Interviewer: The target is UPF0235 protein EDC27_0643, from Syntrophobacteraceae.

Target sequence: MIRHKRDGMELGPKDSSSFLRSHPEGVTVTVRVQPNARRTELAGVQQGALKIKVCAPPLEGAANRECVRFLADLAGTSKSRVRVLQGNKSRNKVILIRGTTAERLMAVFQTLGFGEGRHSPTSNGS

Starting minibinder sequence: MEKVLKKIRKISVKKLRKIVKGPAMIQRVLASLVSLALAELEMNPGERKKAEKEHRKFLRKNLKLDKKKTRKAMKVAKKIRKKLEKALQ

Here is the predicted structure of the unmutated complex.
Amino acid sequence: MIRHKRDGMELGPKDSSSFLRSHPEGVTVTVRVQPNARRTELAGVQQGALKIKVCAPPLEGAANRECVRFLADLAGTSKSRVRVLQGNKSRNKVILIRGTTAERLMAVFQTLGFGEGRHSPTSNGS
Amino acid sequence: MEKVLKKIRKISVKKLRKIVKGPAMIQRVLASLVSLALAELEMNPGERKKAEKEHRKFLRKNLKLDKKKTRKAMKVAKKIRKKLEKALQ
């Protein structure tokens, strides 16, 4: 079978996707958090991380709690299924969402317009 | 699948603009409805009924939709699931 050359935009159950990775309990999401936002929202995909603006001060507990709440809302699940695995004190975090799959969550993000894109998120001199 | 998801986004965003205000709220509601629709593809009717009951609670409690908006959002979720079913057949 000849697979069409990927356009780089295919939604799929790829465990090695840039910001989603399978985990025995569910899926991990690699995120980059921008605190002090007016409202919490997705802000793009950059360098293999899902960029999230959070409406919380840059205090470890506050930003973490808001990020957890936001991802739980997007996944349609409770906050108790979402926790920070790595990066508690960093803007670069790995977050576990239990009870879902990388395929399902990638489809959610792609429907929102976020996924592997062709655009360099930080193109020089544009 | 990517084309189907783009079509779902366009149609669903149009409908959701009549239900909730602002792009952030549309984003949150749409994400949750897509998540439900995808899960329902693997459920029998009894499981779907339970999942939909719980999702109505989620929309009311977590996303603060009133009863009328919740009913309308659930209709959008049903349409999303049907489009996904067709794309997978």

Designer: The structures and binding effects discussed here are all predicted by computation, not measured.

Interviewer: The first candidate makes the substitution I8→F in the binder's first helix. What happens?

Designer: The calculation strongly disfavors it. Isoleucine only grazes target T111, and with phenylalanine there is no reliable model of the complex. The rigid ring may not fit, but that faint contact does little to explain so large an effect. The starting design remains the baseline.

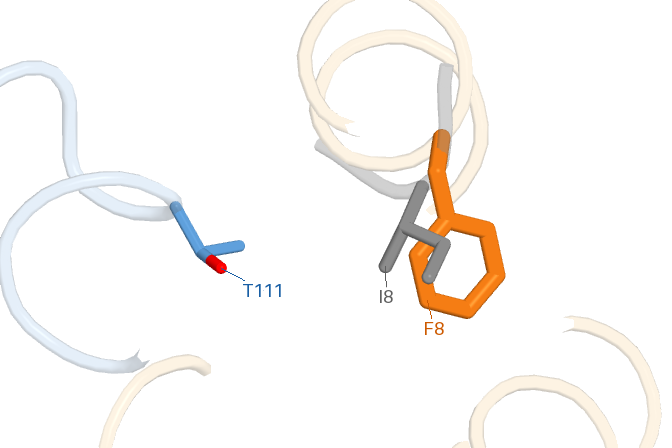
I8→F is laid onto the baseline's pose near target T111, with the old side chain gray, the new one orange and target residues blue. Throughout, dashed lines are the polar contacts of just the one model drawn; only those that persist from model to model count as bonds in the text.

Interviewer: What about S35→A, in the second helix?

Designer: It is predicted to bind more tightly and becomes the baseline. Serine donates a hydrogen bond to the backbone of target A75, whereas alanine packs against that residue. A small nonpolar group apparently suits the spot better, and alanine is also the better helix former.

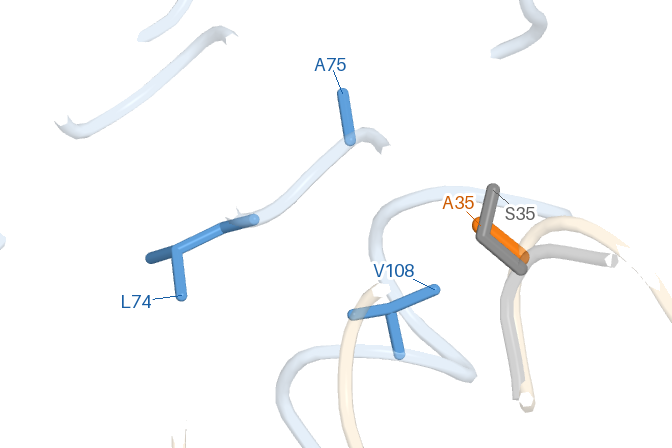
S35→A is shown with target L74, A75 and V108.

Interviewer: And L5→Y, A31→G and I80→M together?

Designer: The combination is computed to be favorable, so all three enter the baseline. Tyrosine packs against target A107 and Q110, as leucine does. Alanine at 31 rests on target L74 and L112, while glycine only brushes those and V108. Position 80, in the fourth helix, makes no lasting target contact either way.

Elsewhere, binder S32 gains a backbone-to-backbone hydrogen bond with target L74, and binder Q27 loses its packing on target L112. Glycine may let the helix settle closer, but no single substitution can be credited.

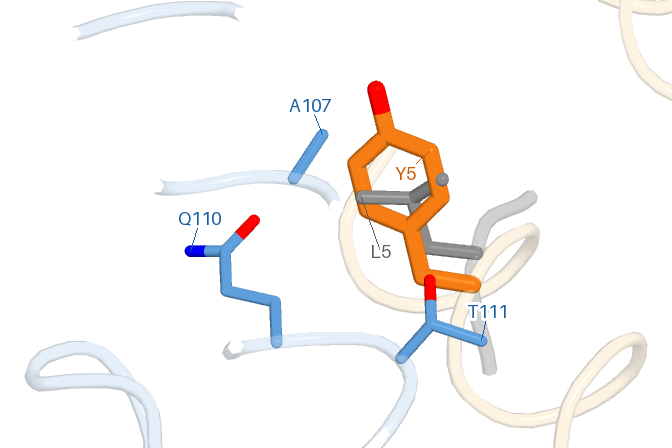
L5→Y is shown with target A107, Q110 and T111.

Interviewer: How does R28→E fare, in the second helix?

Designer: It is expected to hurt badly. Arginine packs on target F70 and forms a salt bridge with target D73, despite lying near the positive target R69. Glutamate yields no dependable bound structure. Reversing the charge presumably turns attraction to D73 into repulsion, so arginine stays.

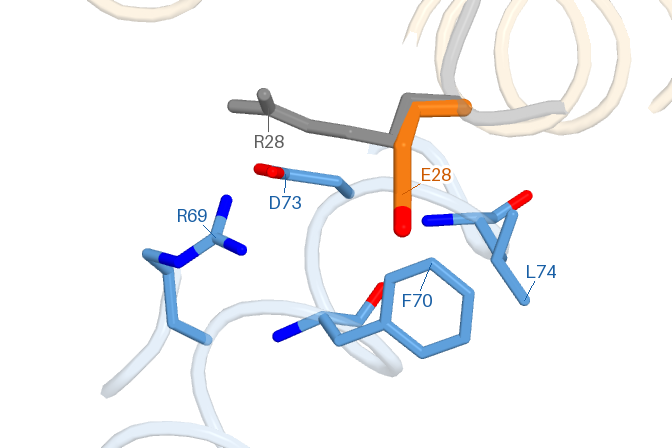
R28→E is laid onto the baseline's pose beside target R69, F70, D73 and L74.

Interviewer: Back in the first helix, what does Y5→N do?

Designer: That candidate is predicted to bind more weakly than the baseline. Asparagine makes a hydrogen bond to target Q110 but gives up tyrosine's packing against A107 and Q110. A short polar side chain seems a poor exchange for a broad ring covering the target helix.

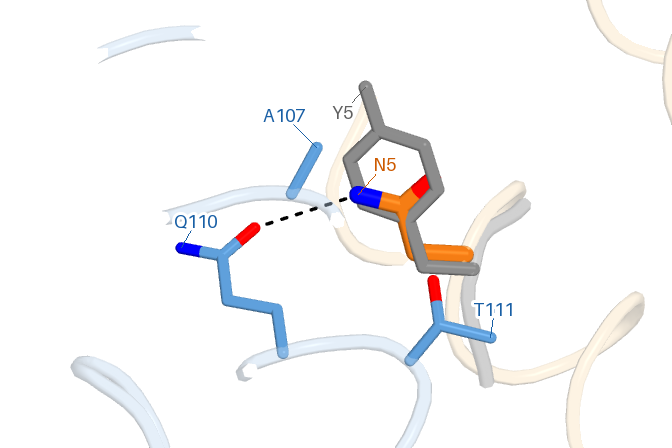
Y5→N is shown with target A107, Q110 and T111.

Interviewer: What comes of Q27→R, in the second helix?

Designer: The calculation disfavors it by a wide margin. Glutamine packs on E41 and L42 in a target strand and hydrogen-bonds to the L42 backbone. Arginine loses that hold and only skims target E41, L74, L112 and T122. Binder R28 also loses its packing on target F70, and binder F58 on target D73. The longer, charged side chain probably unsettles its surroundings, and the baseline keeps glutamine.

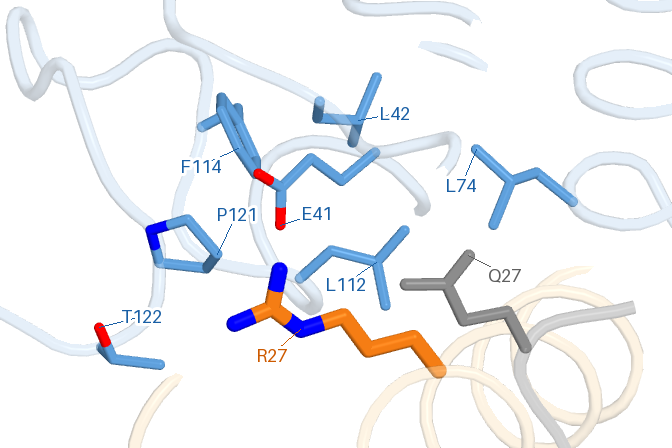
Q27→R is shown with target E41, L42, L74, L112, F114, P121 and T122.

Interviewer: And K6→R, in the first helix?

Designer: Predicted binding is about the same, so lysine is retained. It sits close to the like charge of target R118, and arginine makes only glancing contact with that residue. Swapping one positive side chain for another seems to matter little here.

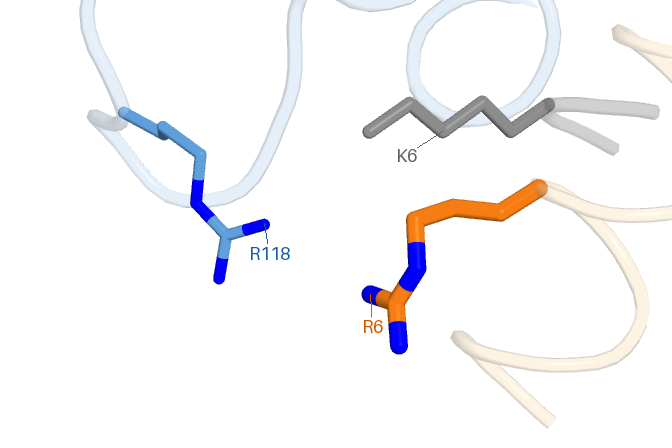
K6→R is shown with target R118.

Interviewer: How does Q27→N compare with the baseline?

Designer: It is computed to be unfavorable. Asparagine packs on target L112, without glutamine's contacts to E41 and L42. It has the same amide group but is one carbon shorter, which likely leaves the L42 backbone out of reach.

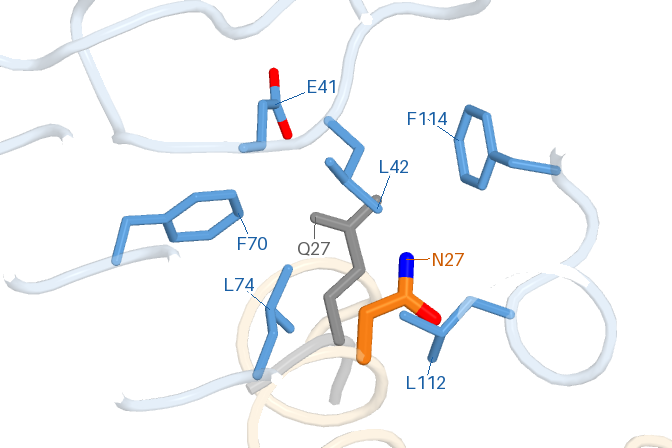
Q27→N is shown with target E41, L42, F70, L74, L112 and F114.

Interviewer: What about Q27→E?

Designer: Much weaker binding is predicted. Glutamate is nearly glutamine's shape, and it still packs on target L42 and hydrogen-bonds to its backbone, though the packing on target E41 goes. That modest change hardly accounts for the drop. A plausible cause is the cost of placing a negative charge near acidic E41 and nonpolar L42. Glutamine stays.

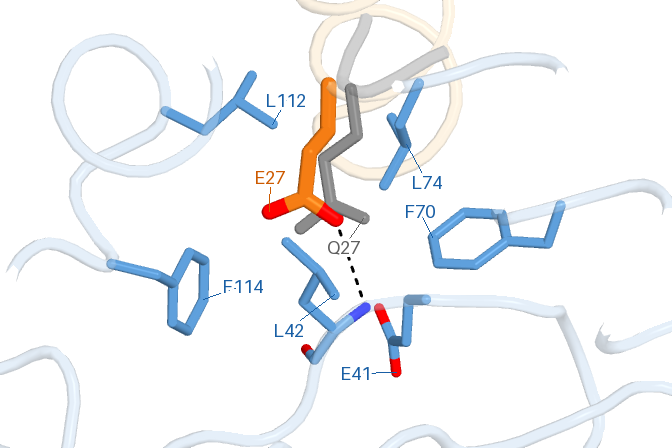
Q27→E is shown with target E41, L42, F70, L74, L112 and F114.

Interviewer: What is the result for Y5→H?

Designer: It is expected to hurt, and tyrosine is kept. Histidine still packs against target A107 and Q110 and adds a hydrogen bond to target T111, so the contacts alone don't explain the loss. Taken with asparagine, it suggests that a larger, less polar surface is worth more here than an extra hydrogen bond.

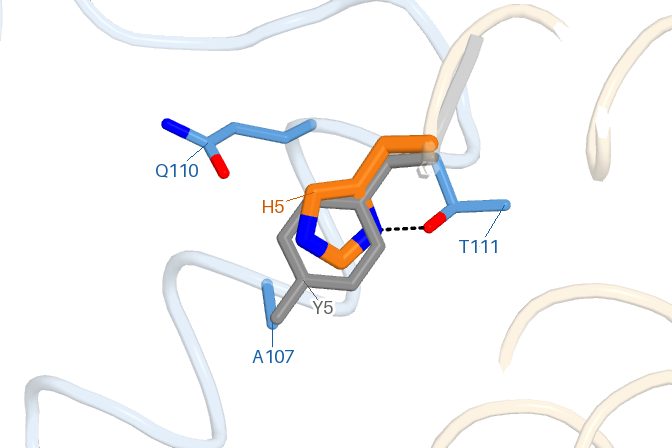
Y5→H is shown with target A107, Q110 and T111.

Interviewer: And R28→Y?

Designer: It is computed to be highly unfavorable. Tyrosine preserves the packing on target F70 but cannot form the salt bridge to D73. Binder Q27 also loses its packing on target E41, and binder L63 on target D73. Both replacements at 28 remove the positive charge, which points to that charge as a reason to keep arginine.

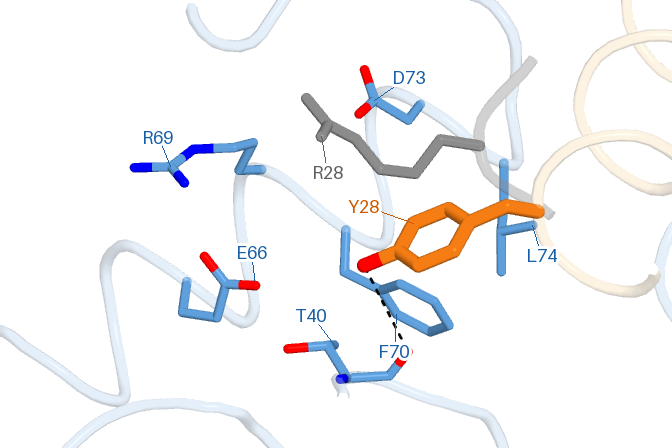
R28→Y is shown with target T40, E66, R69, F70, D73 and L74.

Interviewer: What does A35→Y do?

Designer: The calculation disfavors it, so alanine remains. Alanine packs just on target A75. Tyrosine also reaches target T100, R104, L105 and V108, and hydrogen-bonds to T100. More contact is not necessarily better: the ring may crowd a place where the helix needs to lie close, although the contacts themselves show no such penalty.

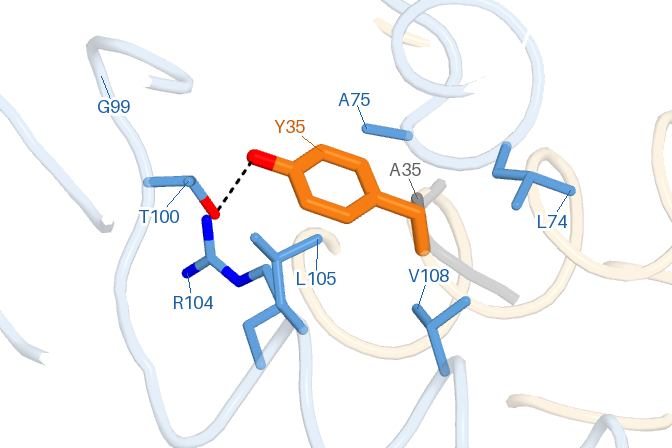
A35→Y is shown with target L74, A75, G99, T100, R104, L105 and V108.

Interviewer: Further along the second helix, how does L38→E fare?

Designer: It is predicted to bind far more weakly and is not adopted. Leucine packs against target R104 and A107, while the glutamate candidate has no trustworthy bound arrangement. Glutamate could in principle pair with R104, but this position seems to need nonpolar packing instead.

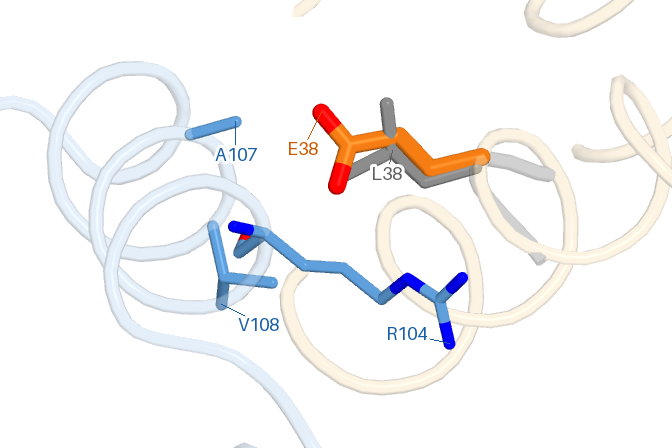
L38→E is laid onto the baseline's pose beside target R104, A107 and V108.

Interviewer: What about E2→Y, P23→Q and Q27→Y in one candidate?

Designer: Together they are expected to hurt severely, and none is carried forward. In the baseline, binder E2 in the first helix has no persistent target contact. In the second helix, P23 lightly touches target R39 and E41, and Q27 holds the target strand at E41 and L42. With all three changed, the binder finds no convincing placement. Losing glutamine is a reasonable suspect given the other substitutions at 27, but the effects can't be separated.

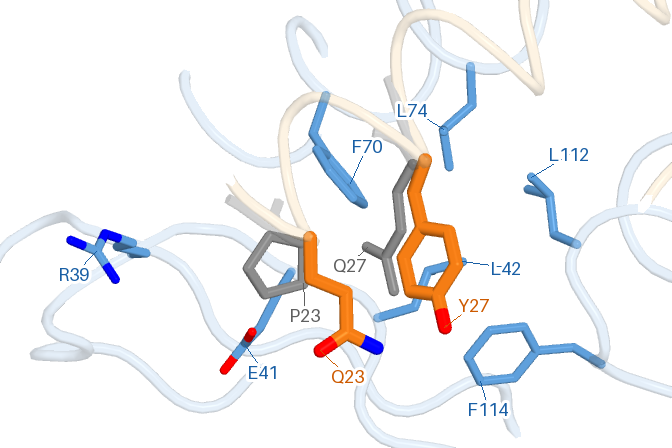
Q27→Y and P23→Q are shown with target R39, E41, L42, F70, L74, L112 and F114.

Interviewer: And Q27→W by itself?

Designer: It is heavily disfavored by the calculation. Tryptophan packs on target L112 and F114 in place of E41 and L42, and the hydrogen bond to the L42 backbone disappears. So does the backbone bond between binder S32 and target L74, suggesting that the bulky ring shifts the helix. The baseline is unchanged.

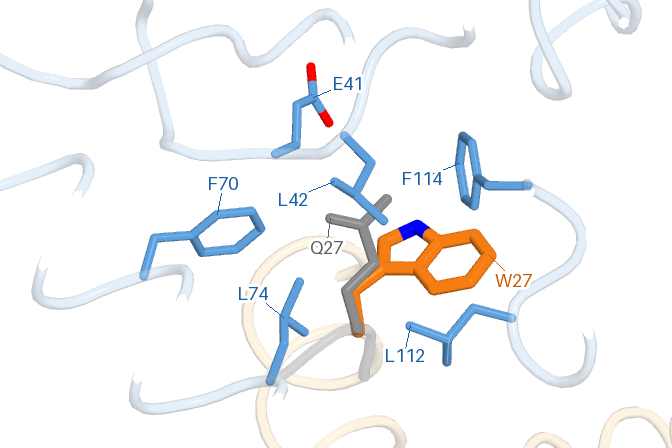
Q27→W is shown with target E41, L42, F70, L74, L112 and F114.

Interviewer: What happens with V34→A, in the second helix?

Designer: It is expected to help, and it joins the baseline. Alanine packs on target V108 and T111 just as valine does, and binder L38 gains packing on V108. Trimming the branched side chain may let the helices sit closer, and alanine's preference for helices could contribute.

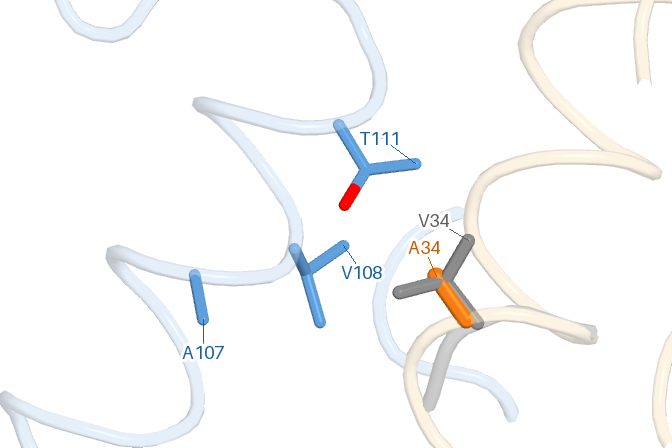
V34→A is shown with target A107, V108 and T111.

Interviewer: Which design comes out best overall?

Designer: That last candidate, which carries L5→Y, A31→G, V34→A, S35→A and I80→M. It is predicted to bind far more tightly than the starting design, with a confidently modelled interface.

Final sequence: MEKVYKKIRKISVKKLRKIVKGPAMIQRVLGSLAALALAELEMNPGERKKAEKEHRKFLRKNLKLDKKKTRKAMKVAKKMRKKLEKALQ

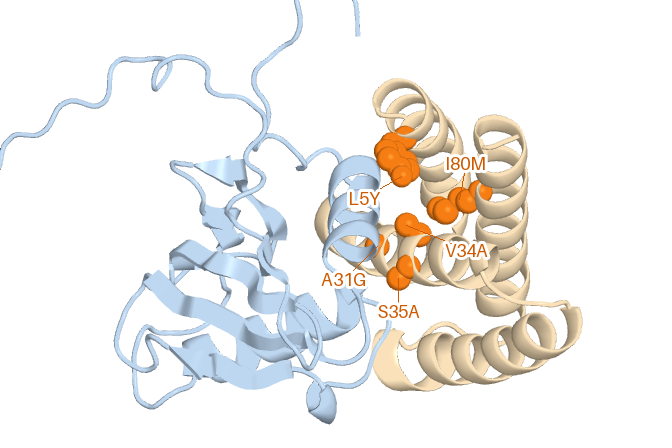
The whole final complex shows the target in pale blue and the binder in pale orange, with side chains that differ from the start as orange spheres.

Interviewer: So what does this target want from a binder?

Designer: The predictions favor a helix lying close against target L74, A75, V108 and T111, with small side chains in the middle of its face. That means alanine at binder positions 34 and 35. Glycine at 31 fits the pattern, though it is only assessed alongside other changes.

Around that center, they favor the neutral amide of binder Q27 reaching the target L42 backbone, and the positive charge of binder R28 meeting target D73. Binder L38 supplies nonpolar packing on target A107 and V108, and binder Y5 covers target A107 and Q110 with a large ring.

Other modelled contacts are never probed individually. Binder R9 and L30 pack on target T111 and L112, with R9 also hydrogen-bonding to the L112 backbone. Binder F58 and L63 rest on target D73, while binder E2 and E42 form salt bridges with target R118 and R104, respectively.

The calculations argue against bulky rings at binder positions 8 and 35, smaller polar side chains at 5, and a negative charge at 38. They also disfavor removing the positive charge at 28 or changing the length or charge of the side chain at 27. Throughout, a close fit appears to count for more than added contacts.